# Tuning a nanobody against a YbaY family lipoprotein

The target, a YbaY family lipoprotein from an unclassified Variovorax: MNTTTSTDKAPALRVTGSVTFRERIALDPSAEIVVHLLDVSRMDVAAVVLAEQRIRADGRQVPFNFALSVDPARIDPRMRYNVSARILQGDKLLFISDTAYPVLTQGRGTTADLMLVRVAR

The starting binder, a 121-residue nanobody: QVQLVESGGGLVQAGGSLRLSCAASGYTSSIKTMGWFRQAPGKEREGVAAMILIYDMALYADSVKGRFTISRDKGKNTVYLQMDSLKPEDTATYYCAAARRHTVFGDYDQWGQGTQVTVSS

Here is the predicted structure of the unmutated complex.
């Protein structure tokens, strides 16, 4: 008789927060808010994207809430992880985060509230 | 003070390729964007390609998309412009520039001396 053993799945690690900016600018409905969880441990190479969320503005305005999920097995407590975000309209870059938003390790929590800056034309 | 030194210009036949280099030295920690501009005789200077450094995000003028590639070497503070499928209308003096703000083609602070690119028929 085969018995099915329950397999515990490791719960996903959640990183949550908000994305905003200070400018009094309405986003076009087609604009996208792109939020990344990044491994930034290696300073001499590009950061590794561990999780991504894309949020369409769809007539909403800042702030936008995000939730990223990552396998806890991919998180090494000795390493450094940041949240970053940018806002795009088509191929045009409108806003970026240019401040580090560390999470998960090094005494940091699982939330980040990002203040983005406008990209000059 | 930031100093920018271009190299790699020259004479090439239409359809050919060149790679420009721009080495940045001095107080480079303040640089947020690197860009390539060009100016042909009798024409206004125009933006060609830009890289917003926090994400290595490349942005291009429409006239060069798919033919030119901006890249950089983080370890050497060097930005490159790979120019493929060159056309006679690409003939110009090419300038490297750096900005202390996130921008695409506006308000660059520091400029190189320029390097001549000539594309013959």
């Amino acid at each position: 008789m085969n018995t099915t053993t329950s397999t515990d799945k490791a719960p996903a690690l959640r990183v949550t927060g908000s994305v905003t900016f200070r400018e009094r600018i309405a986003l076009d409905p087609s604009a996208e808010i792109v939020v990344h969880l990044l491994d930034v441990s290696r300073m001499d190479v590009a950061a590794v994207v561990l999780a991504e969320q894309r949020i369409r503005a769809d007539g909403r305005q800042v702030p936008f809430n995000f939730a990223l999920s990552v396998d806890p097995a991919r998180i090494d407590p000795r390493m450094r992880y940041n949240v970053s975000a940018r806002i795009l309209q088509g191929d045009k870059l409108l806003f970026i985060s240019d401040t580090a938003y560390p999470v998960l390790t090094q005494g940091r929590g699982t939330t980040a509230d990002l203040m983005l800056v406008r990209v000059a034309r | 003070q930031v100093q920018l030194v271009e190299s790699g210009g020259g004479l090439v036949q239409a359809g050919g390729s060149l790679r420009l280099s721009c080495a940045a030295s001095g107080y480079t920690s303040s640089i947020k964007t690197m860009g390539w501009f060009r100016q042909a005789p009798g024409k206004e200077r125009e933006g060609v390609a830009a890289m917003i450094l926090i994400y290595d995000m490349a942005l291009y003028a429409d006239s060069v998309k798919g033919r030119f590639t901006i890249s950089r070497d983080k370890g050497k503070n060097t930005v490159y412009l790979q120019m493929d499928s060159l056309k006679p209308e690409d003939t110009a003096t090419y300038y490297c520039a750096a900005a202390r703000r996130h921008t695409v083609f506006g308000d660059y602070d520091q400029w190189g001396q320029g390097t001549q690119v000539t594309v013959s028929s």

Numbering runs sequentially along each chain, without an antibody scheme. The site includes target strand residues S84, R86, K92, L93, I96 and V117, loop residues D91, S97 and D98, and the tail from V119 to R121. The nanobody reaches it mainly through CDR2 and CDR3.

All structures and binding changes here are computed, not measured. Each round makes substitutions in the parent sequence, the best binder so far.

## Round 1

Y55F+H102Y alters both loops. Y55 rests against target S84 and hydrogen-bonds to target S97, while H102 touches target I96 and bonds to target D98 and the A120 backbone. Under these substitutions, predicted affinity moves sharply downward.

No reliable pose emerges. Losing the Y55 hydroxyl may matter, but the two effects cannot be separated.

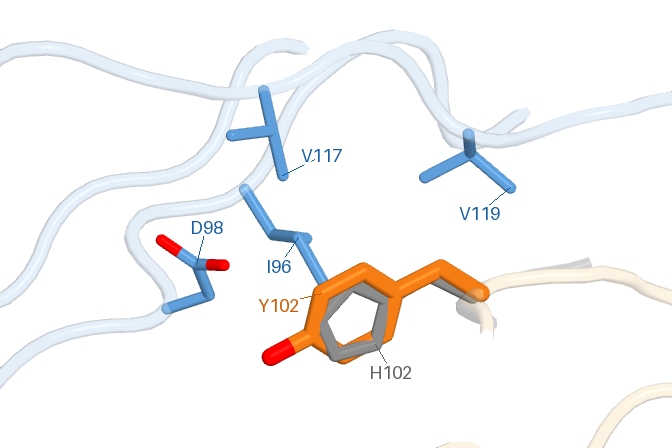
H102Y near target I96, D98, V117 and V119, with the old side chain gray, the new one orange and the target blue. Only one of the repeated predictions is pictured each time, with dashes for its possible hydrogen bonds; the text goes by what most predictions agree on, which may be fewer bonds.

## Round 2

Y55E+G106D replaces the same tyrosine and a glycine that grazes target R121. Set against the parent sequence, the variant shows superior predicted binding and is carried forward.

E55 hydrogen-bonds to target S84 and forms a salt bridge with target R86. D106 lies against target R121, and both it and F105 gain backbone hydrogen bonds there. Acidic side chains plausibly suit these arginine-bearing patches.

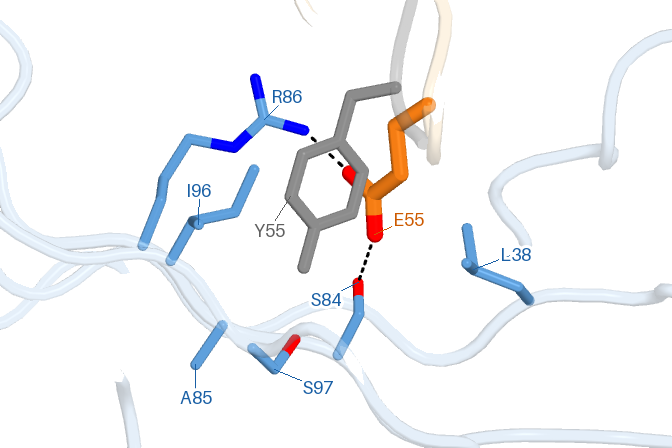
Y55E near target S84, R86 and S97.

## Round 3

I54V+M57V shortens I54, which contacts target D98, and M57, which lies against target R86, L93 and I96. Modelled affinity comes out ahead, so both substitutions join the parent sequence.

V54 meets target I96 as well as D98, whereas V57 only skims the methionine's partners. Compact side chains may let CDR2 settle more comfortably, though the contacts alone do not explain the gain.

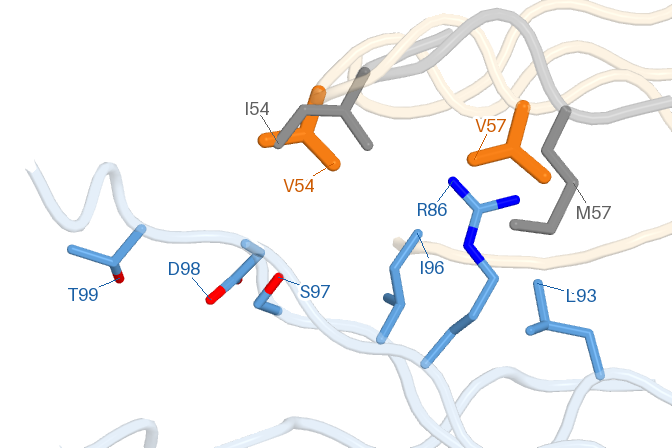
I54V+M57V near target R86, L93, I96 and D98.

## Round 4

V54I+D106N changes residues touching target I96 and D98, and target R121, respectively. Against the parent sequence, the variant loses on predicted affinity and is dropped.

I54 retains only target D98. N106 bonds to the target R121 backbone, but F105 loses its own bond there. Either the added bulk or the missing charge could be responsible.

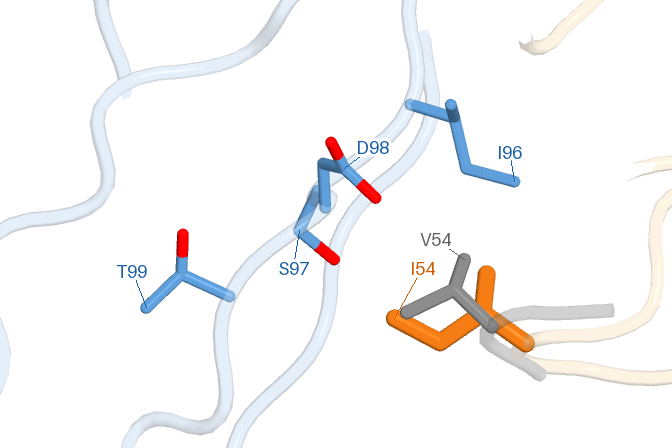
V54I near target I96 and D98.

## Round 5

E55Y+F105L replaces the glutamate engaging target S84 and R86, and the phenylalanine whose backbone bonds to target R121. Expected affinity falls steeply, and the parent sequence stands.

The binder cannot be placed with confidence. Removing the salt bridge is a plausible cause, although F105L may contribute.

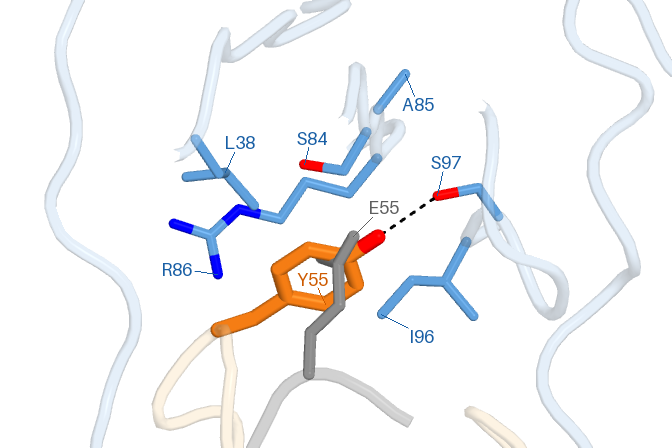
E55Y near target S84, R86 and S97.

## Round 6

V104D+F105Y alters neighbors whose backbones bond to target A120 and R121, respectively; V104 also leans on that arginine. Computed binding proves far inferior to that of the parent sequence, and neither substitution is kept.

There is no dependable pose to inspect. One possibility is that position 104 accommodates a charge poorly.

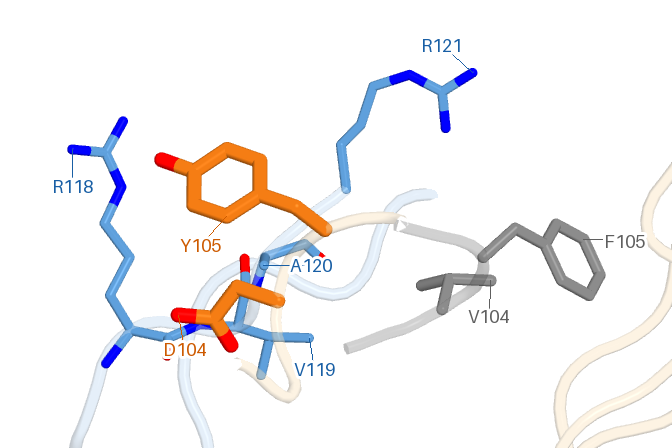
V104D+F105Y laid onto the parent's pose, beside target R118 to R121.

## Round 7

V57R+L59Y enlarges two residues in light contact: V57 with target R86, L93 and I96, and L59 with target L93. Predicted affinity comes out far behind, and the pair is discarded.

The complex is too uncertain to assign contacts. R57 might repel target R86, or the larger side chains might crowd the surface.

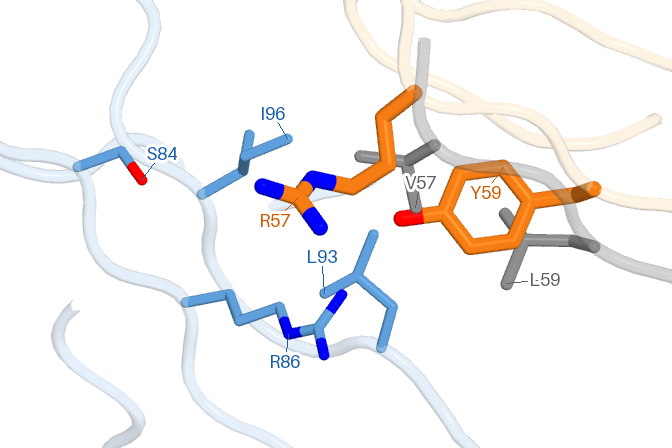
V57R+L59Y near target R86, L93 and I96.

## Round 8

H102Y+V104Y changes two residues with backbone bonds to target A120. H102 also bonds to target D98 and touches target I96, V117 and V119, while V104 touches target R121. The variant wins on predicted affinity and becomes the parent sequence.

Y102 keeps the histidine's partners except target I96. Y104 keeps its backbone bond, spreads across target K92, L93 and V119, and hydrogen-bonds to the target L93 backbone. A hydroxyl-tipped ring seems well suited to bridging strand and tail. H102Y also appears in round 1, a reminder that a pair's result need not describe each member.

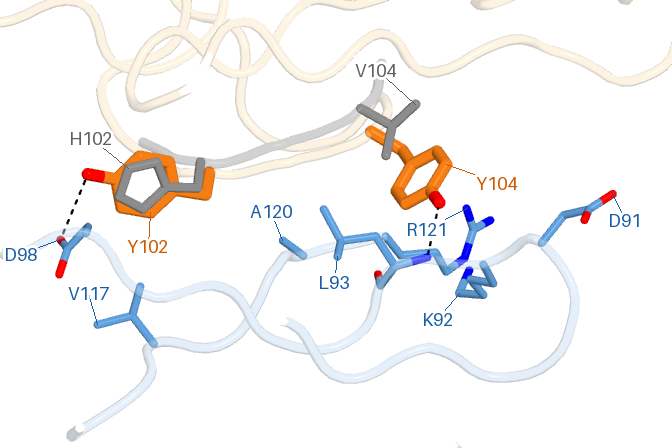
H102Y+V104Y near target K92, L93, D98 and A120.

## Round 9

F105Y+D106A replaces two residues whose backbones bond to target R121. Modelled affinity moves downward, leaving the parent sequence in place.

Both new residues merely brush that arginine. T103 loses its bond to it, I52 leaves target V119, and binder D62 approaches the like-charged target D91. A looser hold on the tail probably contributes.

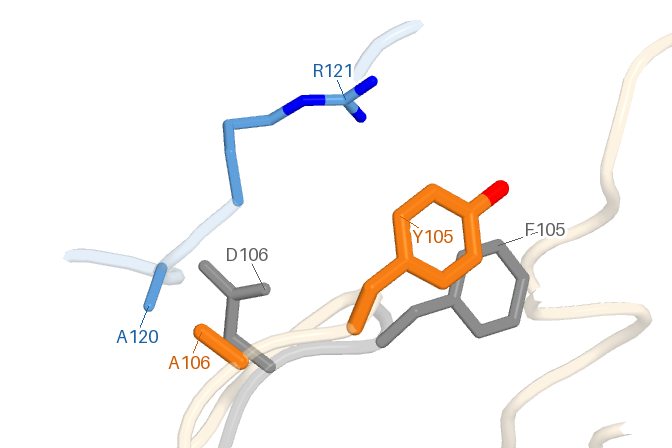
F105Y+D106A near target A120 and R121.

## Round 10

T103R+F105N changes two residues bonded to the target R121 backbone; T103 also rests on target A120. Predicted binding is far inferior, so the parent sequence stays.

No trustworthy arrangement is found. An arginine beside target R121 could be unfavorable in both size and charge, but F105N is equally suspect.

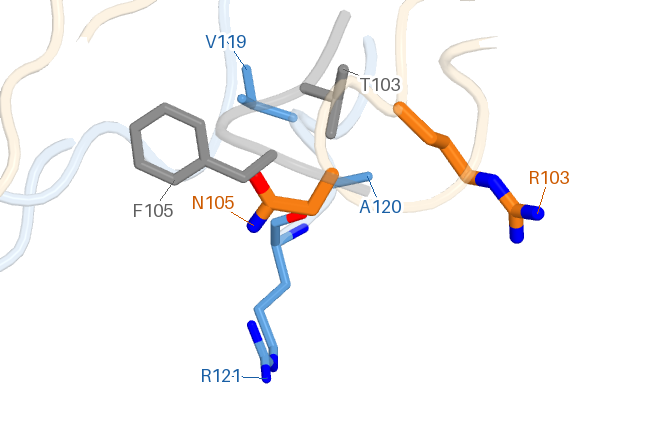
T103R+F105N laid onto the parent's pose, beside target V119 to R121.

## Round 11

T103F+D106W puts aromatic rings where threonine and aspartate hold target A120 and R121. Expected affinity comes out far behind, and neither is retained.

The binding geometry is unresolved. Bulky rings may obstruct the close approach that backbone hydrogen bonds require.

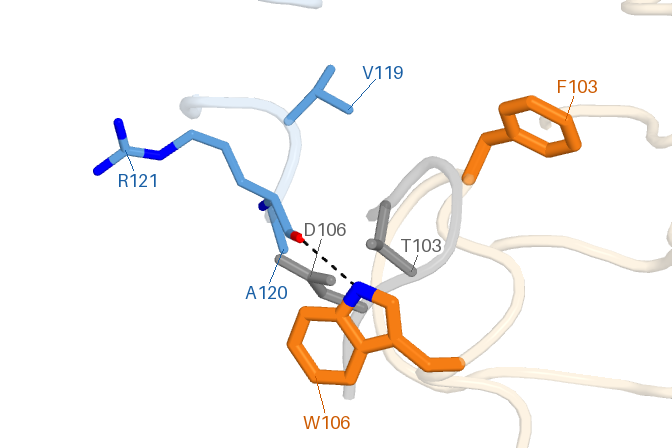
T103F+D106W near target V119 to R121.

## Round 12

Y104I+D106Q replaces the tyrosine spanning target K92, L93 and V119, and the aspartate against target R121. The variant loses heavily on predicted affinity and is set aside.

I104 touches target V119 and R121 and keeps its backbone bond, but no longer reaches the strand. Q106 bonds to the target R121 backbone while T103 lets go of it. R101 and Y102 lose contact with target A120 and V119, respectively, suggesting a disturbance across CDR3.

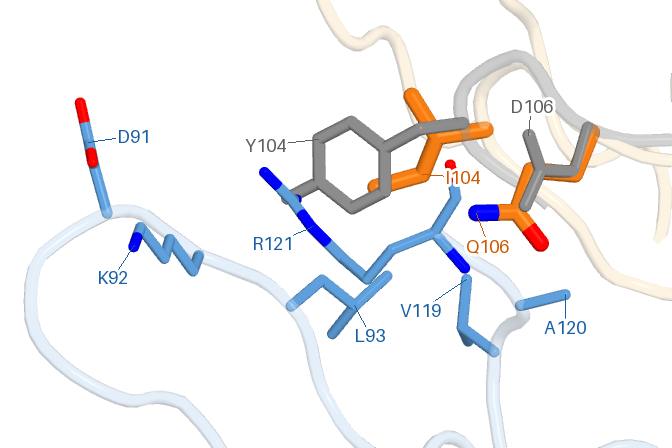
Y104I+D106Q near target K92, L93, V119 and R121.

## Round 13

V54L+T103K alters the valine touching target D98 and the threonine holding target A120 and R121. Computed affinity drops sharply, and the parent sequence is unchanged.

Without a credible pose, the cause is uncertain. Like arginine in round 10, lysine may be too long and positive to sit beside target R121.

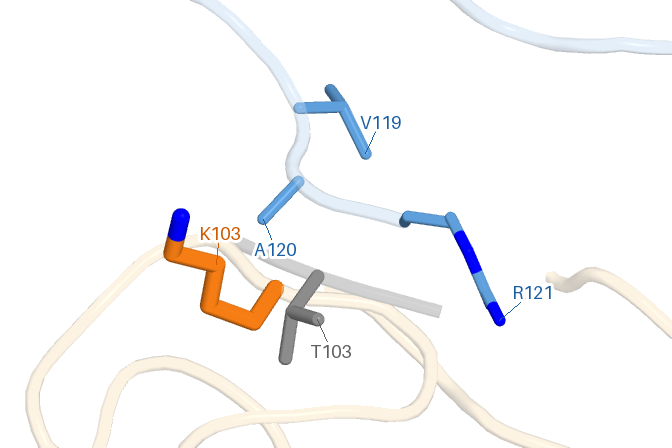
T103K laid onto the parent's pose, beside target V119 to R121.

## Round 14

E55Y+D106G restores the starting residues where E55 pairs with target R86 and D106 holds target R121. Modelled binding proves far inferior, so both acids stay.

Y55 only skims target S84, R86 and S97, and G106 scarcely reaches target R121. R101 loses its contact with target A120, and T103 its bond to target R121. This echoes round 2 in supporting the acidic pair, without showing which member matters more.

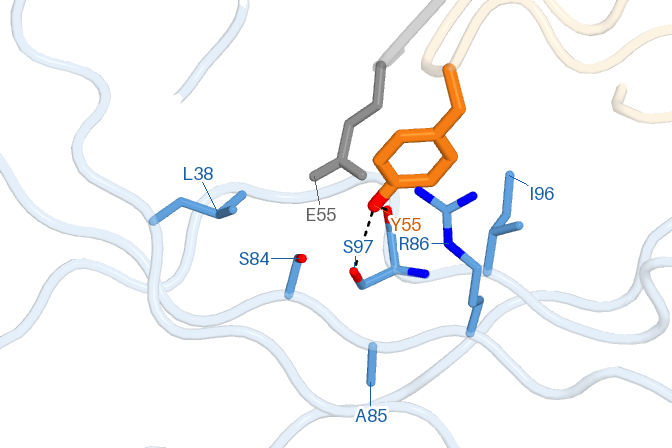
E55Y near target S84, R86 and S97.

## Round 15

T103S+F105M trims the threonine on target A120 and swaps out the phenylalanine; both old residues bond to the target R121 backbone. Predicted affinity comes out far behind, and the variant is not kept.

The pose shifts. S103 grazes target L93, M105 makes a backbone bond with target D91, and binder K74 meets target M43. I52 and R101 lose their tail contacts, and Y102 its bond to target D98. Even conservative substitutions can apparently reposition the binder.

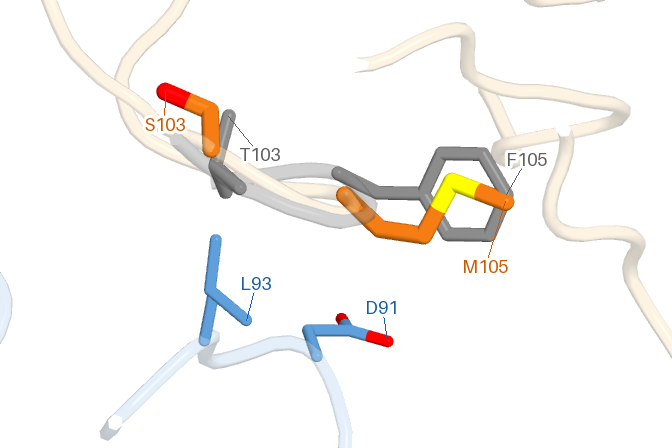
T103S+F105M near target D91 and L93, with the parent laid onto the variant's pose.

## What this target wants

The best design comes from round 8 and carries I54V+Y55E+M57V+H102Y+V104Y+G106D. Its interface is confidently modelled, and its predicted binding is far better than the starting nanobody's.

Its sequence: QVQLVESGGGLVQAGGSLRLSCAASGYTSSIKTMGWFRQAPGKEREGVAAMILVEDVALYADSVKGRFTISRDKGKNTVYLQMDSLKPEDTATYYCAAARRYTYFDDYDQWGQGTQVTVSS

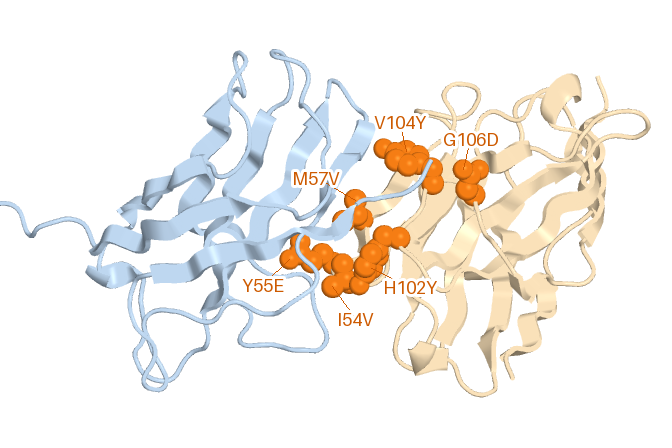
The final complex, with the target pale blue, the binder pale orange and side chains differing from the start as orange spheres.

In CDR2, the predictions favor glutamate at 55 facing target R86 and compact valines at 54 and 57. I52 and L59 supply hydrophobic contacts with target V119 and L93, while framework K65 pairs with target D91.

In CDR3, they favor hydrogen bonds from positions 102 to 106 to the backbone of target A120 and R121. The preferred side chains are tyrosine at 102 bonding to target D98, threonine at 103, tyrosine at 104 reaching target K92 and L93, phenylalanine at 105 and aspartate at 106.

Because substitutions come in pairs, single-position preferences remain inferences. With that caution, the predictions argue against removing the acids at 55 and 106, adding positive charge at 57 or 103, putting aspartate at 104, or replacing T103 or F105.